Scientist: A histidine sits in a short helix beside a run of strands on our target, Nitrite reductase small subunit NirD from Mycobacteriales. A 75-residue minibinder is modelled against that site.

Target: MTVVDTPAVGSREHTMSDARRNTVADGRLEWTSACSLRHLIPGRGVAVLLRGGEQVALFLLEDGSLRALGNIDPYGNAAVMSRGLVGDRGGEPTVASPLLKQVFSLIDGRCLDDESVRLPVYDVRVWGGVVQVHSVLRRTSA

Starting binder: MLIIEIEKVEEGVYLVHVRDGDDQKLIVAEFDEEEKELTVYAVDFKSKSMKEAVKKLVKVLKKDYPDVPIKIKEV

Modelled complex:
């Protein structure tokens, strides 16, 4: 089975930038510190490696909201999305890959020209002036 | 122009902002309670700027935690 659709994930808690209530049923996701909020520049992205192994592109938008997207361009298989051109299409925030120019939604990660392609998206919050990203639960290897 | 800013935000947690022109990348270092070590998480480790930033961070970590092993996880 090809799982390209994230089922009913609107239950995820996103406390500061999403008005829709998410339920974190078990609290297994972790908040990983990424950067100080004051270092972010509106309209620009930064790249970070989370402790769970995820490489994430983090964006501050002009309206002050924060979005996080997988950093690997799925077409070029290169870690470049943080250097993408932030824009919008019909009010929906987007980022265009610097390599092959495909445009992805910063809301749900879909490629706007090819709905069969989707980047992972991550919840983001600010805690004590620090931007944190909610990573997928990872078990520490021994 | 390479700018490297290292910030300790709490005990055992360091954030590093690396700017090289328009390129911006982050390094996170955290104390891992299970492994009893400081783990440094770095992207783009092949680049000279990121190697320089990790080198500077390791010097700070060794000064602040001289008896704690440091592990570098990189991509």
């Amino acid at each position: 089975m090809t799982v390209v659709d994230t089922p009913a994930v609107g239950s995820r808690e996103h406390t500061m930038s999403d008005a829709r209530r998410n339920t974190v049923a078990d609290g297994r996701l972790e908040w990983t510190s990424a950067c100080s909020l004051r270092h972010l520049i509106p309209g620009r992205g930064v790249a970070v490696l989370l402790r769970g192994g995820e490489q994430v592109a983090l964006f501050l938008l002009e309206d002050g909201s924060l979005r996080a997207l997988g950093n690997i361009d799925p077409y070029g298989n290169a870690a470049v999305m943080s250097r993408g051109l932030v824009g919008d299409r019909g009010g929906e925030p987007t980022v265009a890959s610097p390599l092959l120019k495909q445009v992805f939604s910063l809301i749900d990660g879909r490629c706007l020209d090819d709905e069969s392609v989707r980047l992972p998206v991550y919840d983001v919050r600010v805690w004590g002036g620090v931007v944190q990203v909610h990573s997928v639960l990872r078990r520490t290897s021994a | 122009m390479l700018i490297i800013e290292i910030e300790k935000v709490e005990e055992g947690v360091y954030l590093v902002h690396v700017r090289d022109g328009d390129d911006q990348k982050l390094i996170v270092a955290e104390f891992d309670e299970e492994e009893k070590e400081l783990t440094v998480y770095a992207v783009d480790f092949k680049s000279k700027s990121m190697k320089e930033a990790v080198k500077k961070l390791v010097k700070v970590l060794k000064k602040d935690y001289p008896d704690v092993p440091i592990k570098i996880k990189e991509v």

How do they meet?

Colleague: Every structure and outcome here is a computed prediction, untested by experiment. The binder's third strand pairs with the target backbone at A47, while its first reaches that histidine, H39, and neighbouring R38.

Scientist: The reference is the best design so far, and each step edits it. What does L26K do?

Colleague: It is expected to hurt badly. Binder L26, on the pairing strand, rests against target C35, V46 and V48. Lysine leaves no reliable pose, probably because that nonpolar patch cannot accommodate a charge.

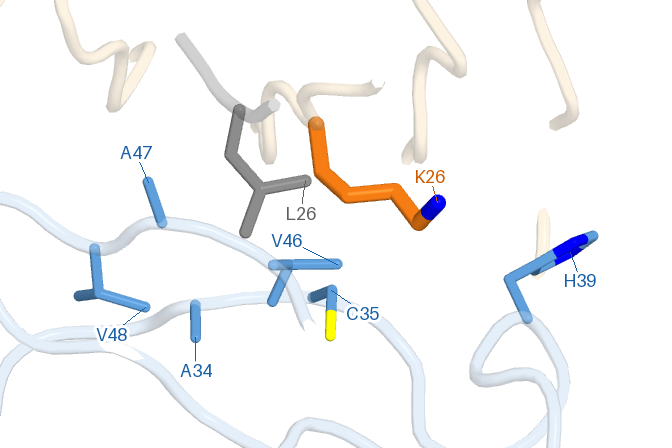
L26K near target C35, V46 and V48, with the old side chain gray, the new one orange and target residues blue. Only one of the repeated predictions is pictured each time, with dashes for its possible hydrogen bonds; the description keeps to bonds found in a majority of the models.

Scientist: And A42R, on the fourth strand?

Colleague: That is a far poorer predicted binder, with no convincing pose. The alanine only grazes target L49, so contacts explain little; arginine might disturb the binder's own packing.

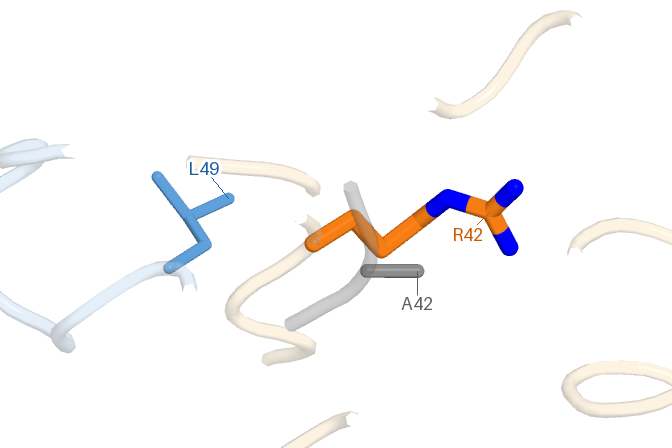
A42R laid onto the earlier pose, near target L49.

Scientist: What about L26Y+V43F?

Colleague: The pair is expected to reduce affinity. Binder Y26 trades target V48 for contact with A34 and hydrogen bonds to H39 and the S36 backbone. F43 keeps valine's partners, but the pose shifts and binder Y41 loses target L50. Either ring could be too bulky.

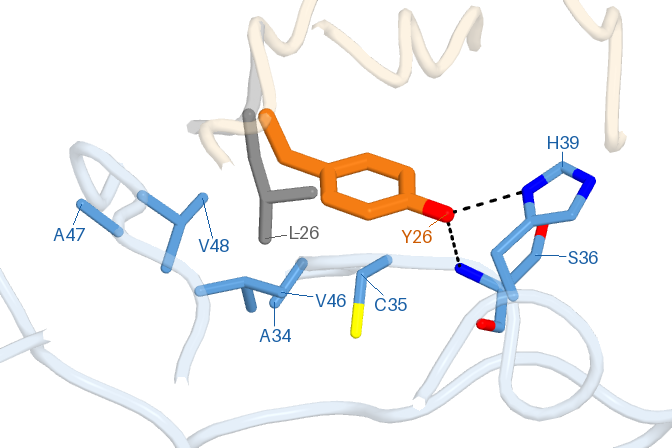
L26Y near target C35, S36 and H39, with the old binder laid onto the new pose.

Scientist: Next is H17F, on the second strand.

Colleague: This is expected to help, and it becomes the reference. Both rings lie against target H39, and binder E5 now packs there too. The less polar phenylalanine may cover that histidine better.

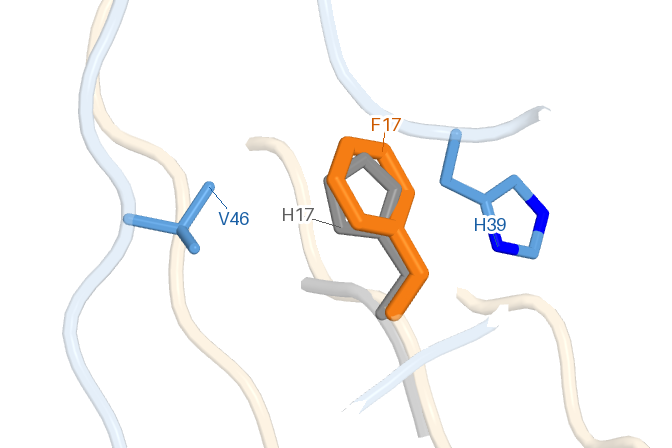
H17F beside target H39 and V46.

Scientist: How does Q24F+V43K fare?

Colleague: It is expected to reduce affinity sharply, and no dependable pose emerges. Binder Q24 only brushes the target around V46, whereas V43 nestles against A47, V48, L49 and Q55. Burying lysine there is a plausible cause, though the edits aren't separated.

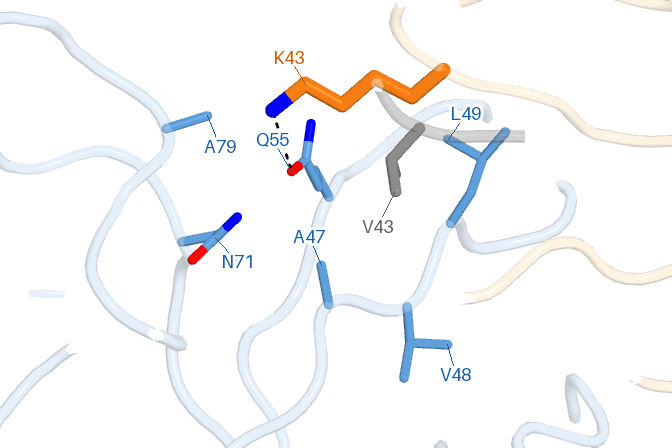
V43K near target A47, V48, L49 and Q55.

Scientist: And V28N, along the pairing strand?

Colleague: Predicted affinity is about the same. Valine's packing against target A34 gives way to faint contacts around S33 and L49. The pose shifts and the binder's D22 backbone bonds to target R44, perhaps compensating.

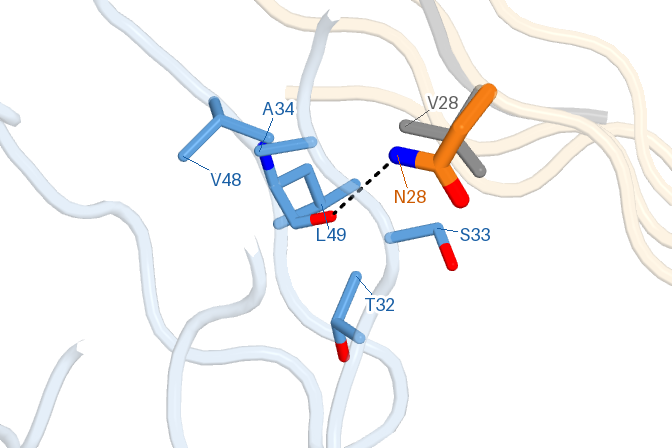
V28N near target S33, A34 and L49.

Scientist: What happens with E7Y+V43Y?

Colleague: Together they are expected to hurt severely, leaving no trustworthy pose. Binder E7 has a hydrogen bond to target S36 and a salt bridge to R38. Tyrosine removes that charge, while Y43 may crowd the target strand. Either could be responsible.

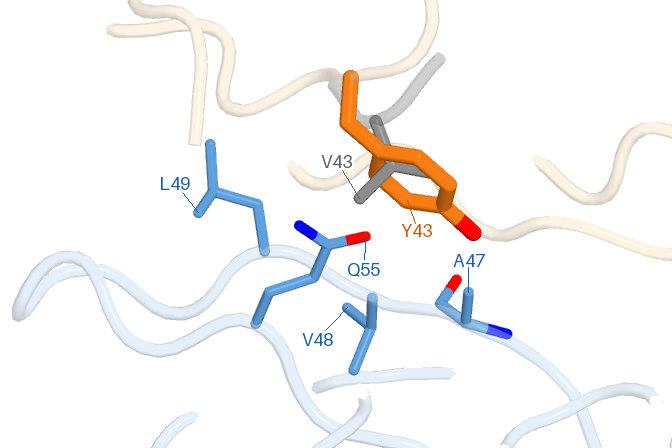
V43Y laid onto the earlier pose, near target A47, V48, L49 and Q55.

Scientist: What about L26A?

Colleague: It is expected to enhance affinity greatly, and is carried forward. Alanine gives up target A34, C35 and V46 but keeps V48 and the backbone bond to A47. As the pose shifts, binder Q24 bonds to the target's G45 backbone and D23 meets target R83, though L15 loses some packing. A small side chain probably lets the strands settle together.

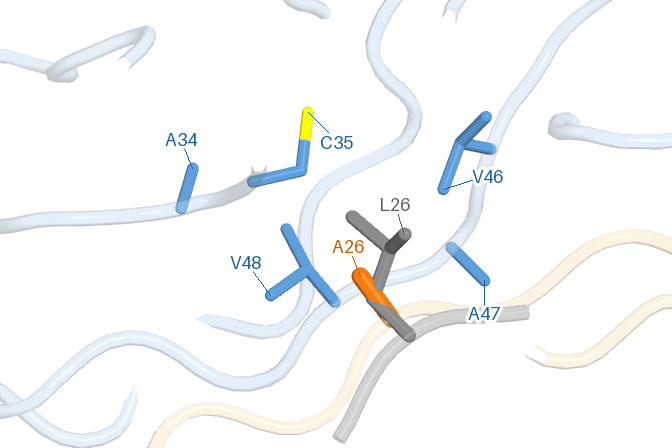
L26A near target C35, V46, A47 and V48.

Scientist: From there, V28N+V75A?

Colleague: These are expected neither to help nor to hurt. Binder N28 exchanges packing on target S33 and A34 for a hydrogen bond to the L49 backbone, apparently an even trade. At the binder's end, alanine still reaches target L49.

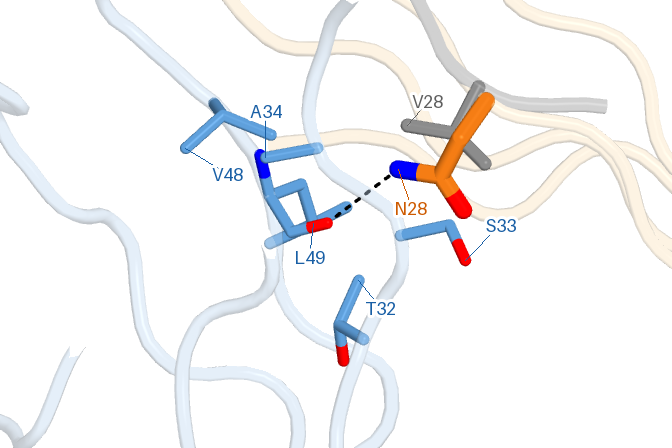
V28N near target S33, A34 and L49.

Scientist: And Q24I+A42V?

Colleague: An equally good predicted binder. Isoleucine loses glutamine's bond to target G45 but packs against R44 and V46, preserving the backbone pairing. Binder position 42 still scarcely meets target L49.

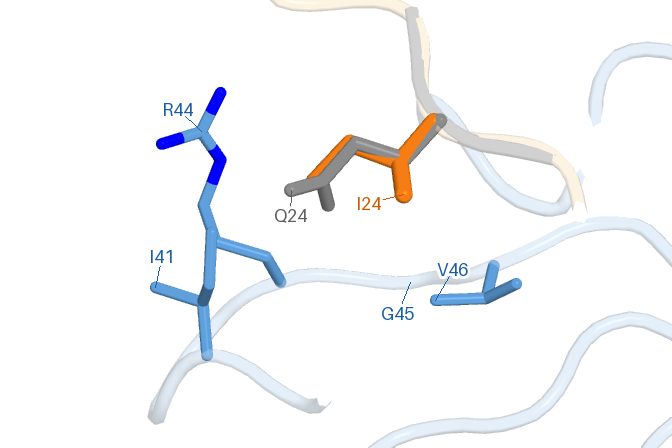
Q24I near target R44, G45 and V46.

Scientist: How about V9G+Q24R?

Colleague: Little change in affinity is expected. Glycine forfeits target V130. Binder R24 lies against target I41 and V46 but brings positive charge near R44, while binder D23 forms a salt bridge with target R83. Gains and losses may cancel.

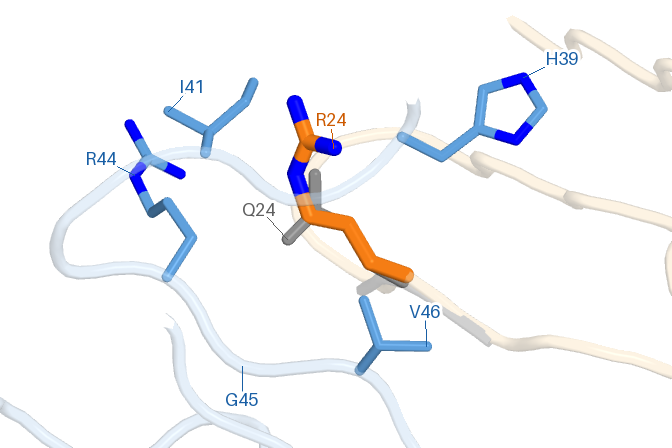
Q24R near target I41, R44 and V46.

Scientist: What does A53G do, in the binder's helix?

Colleague: It leaves predicted affinity essentially unchanged. Neither residue makes lasting contact with the target.

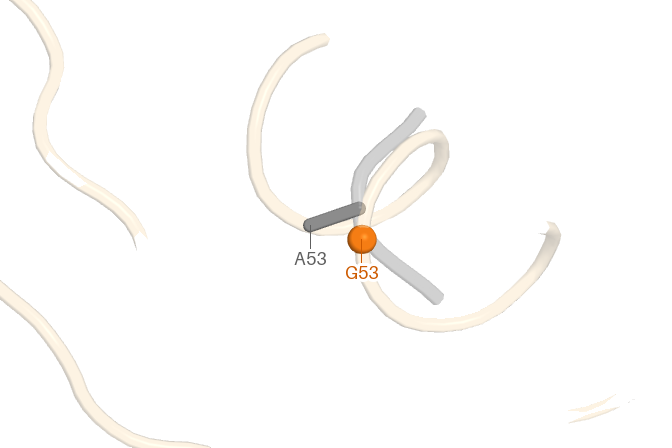
A53G, with no target residue close enough to draw.

Scientist: And Y41I, on the fourth strand?

Colleague: That edit is expected to hurt. Both side chains touch target L49 and R51, so the partners don't explain it. A flat ring may cover leucine and arginine better than a branched chain does.

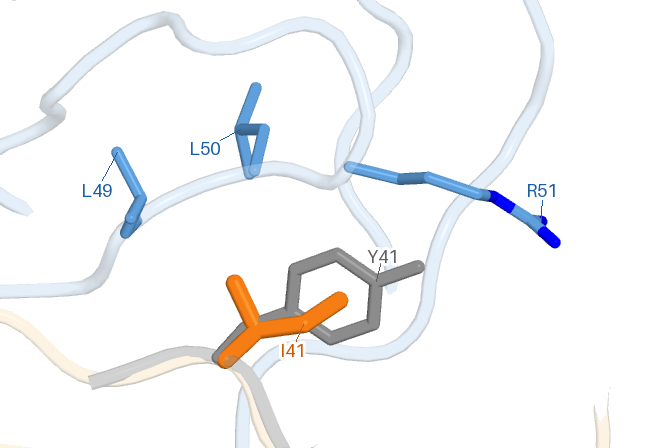
Y41I near target L49 and R51, with the old binder laid onto the new pose.

Scientist: What about V9I, on the first strand?

Colleague: No real effect is predicted. Isoleucine meets target V130 as valine does, and the extra carbon seems to add nothing.

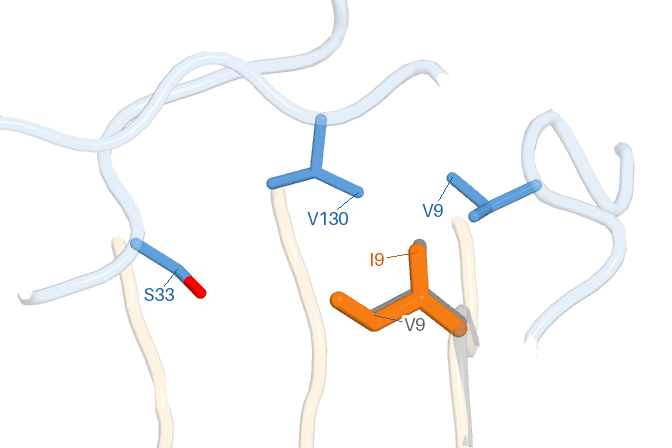
Binder V9I near target S33 and V130, with the old binder laid onto the new pose.

Scientist: And L15F+A42S?

Colleague: The result is a comparable predicted binder. F15 adds target S33 to leucine's partners C35, S36 and V130, but binder V9 loses V130. Serine, like alanine, hardly reaches target L49.

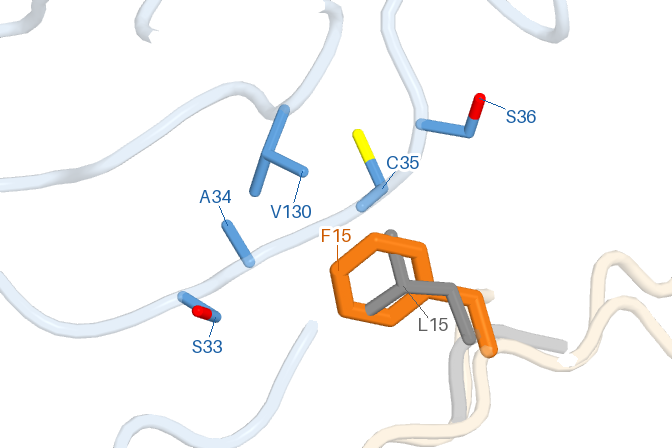
L15F near target S33, C35, S36 and V130.

Scientist: How does V28Y fare?

Colleague: It is expected to reduce affinity. Tyrosine leaves target S33 and A34 for L49, and the pose shifts. Although binder L15 and F17 gain contacts, the ring may be too large for a spot that accepts valine or asparagine.

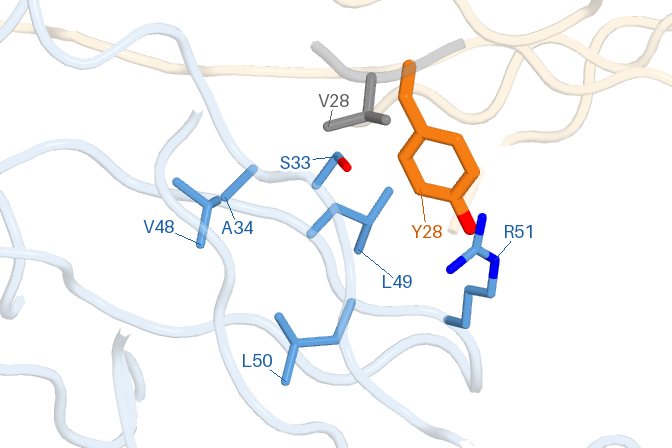
V28Y near target S33, A34 and L49.

Scientist: What about V28N+E30Y?

Colleague: This is a better predicted binder and the new reference. Binder N28 replaces valine's packing with a bond to the target's L49 backbone. Y30 swaps glutamate's salt bridge with target R51 for packing against it, and hydrogen-bonds to S33's side chain and backbone. Since V28N makes little difference earlier, tyrosine may drive the gain, but it is never tried alone.

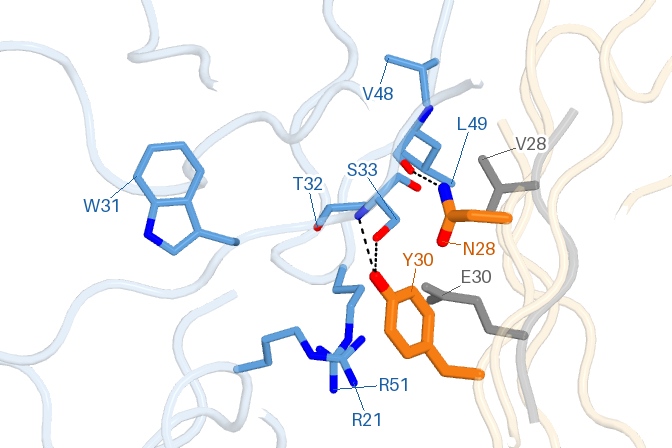
V28N+E30Y near target S33, L49 and R51.

Scientist: And E5I?

Colleague: Predicted affinity holds steady. Isoleucine drops the salt bridge to target R38 and the hydrogen bond to H39, yet still leans on H39. Binder E7 now packs there too, perhaps offsetting the loss.

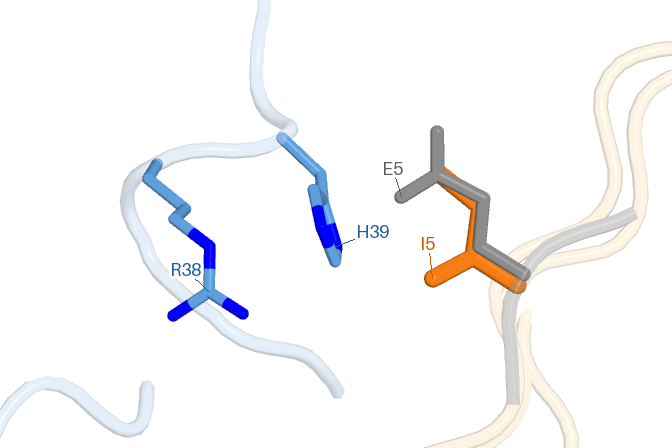
E5I beside target R38 and H39.

Scientist: What does A26L+E74V do?

Colleague: The combination is expected to hurt. Leucine regains target A34, C35 and V46, but binder F17 loses V46, N28 loses its bond to target L49, and Y30 loses one to S33. Binder position 74 only skims the target either way. Given the earlier L26A result, leucine probably props the strands apart.

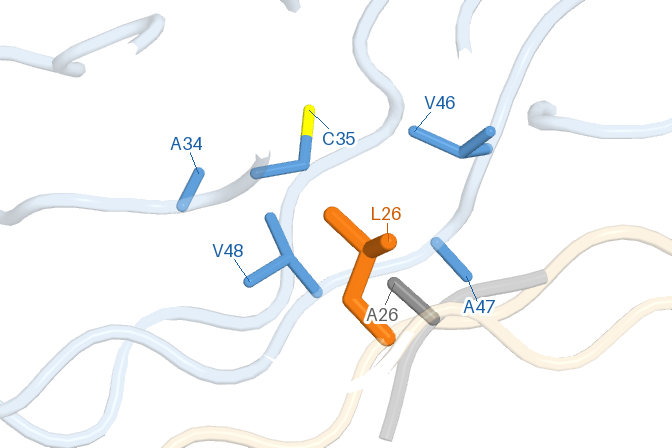
A26L near target A34, C35, V46 and V48.

Scientist: Which design is best overall?

Colleague: The one carrying H17F+L26A+V28N+E30Y, a far better predicted binder than the start, with a confidently modelled interface.

Its sequence is: MLIIEIEKVEEGVYLVFVRDGDDQKAINAYFDEEEKELTVYAVDFKSKSMKEAVKKLVKVLKKDYPDVPIKIKEV

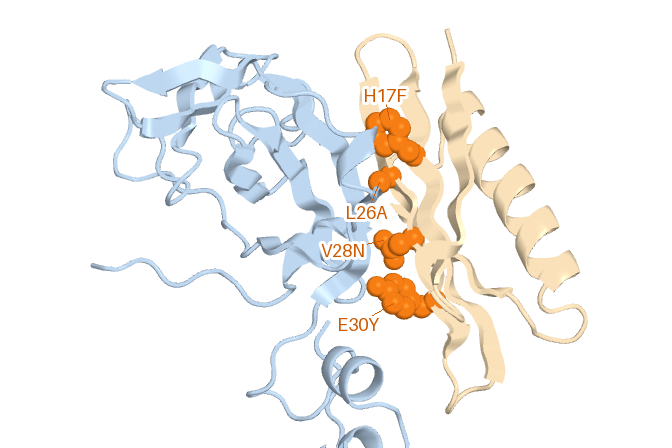
The final complex, with the target pale blue, the binder pale orange and side chains that differ from the start as orange spheres.

Scientist: So what does this target want?

Colleague: The predictions favor a binder strand paired closely with target A47, with alanine at binder position 26. Around it they favor aromatic rings: F17 on target H39, Y41 over L49 and R51, and Y30, together with N28, reaching S33 and R51. They also support keeping E7 by target R38 and a compact valine at 43, though those are only changed in combinations. Binder positions 5, 9, 15 and 24 look more forgiving. They disfavor bulk or charge at 26, tyrosine at 28, isoleucine at 41, arginine at 42 and probably large side chains at 43.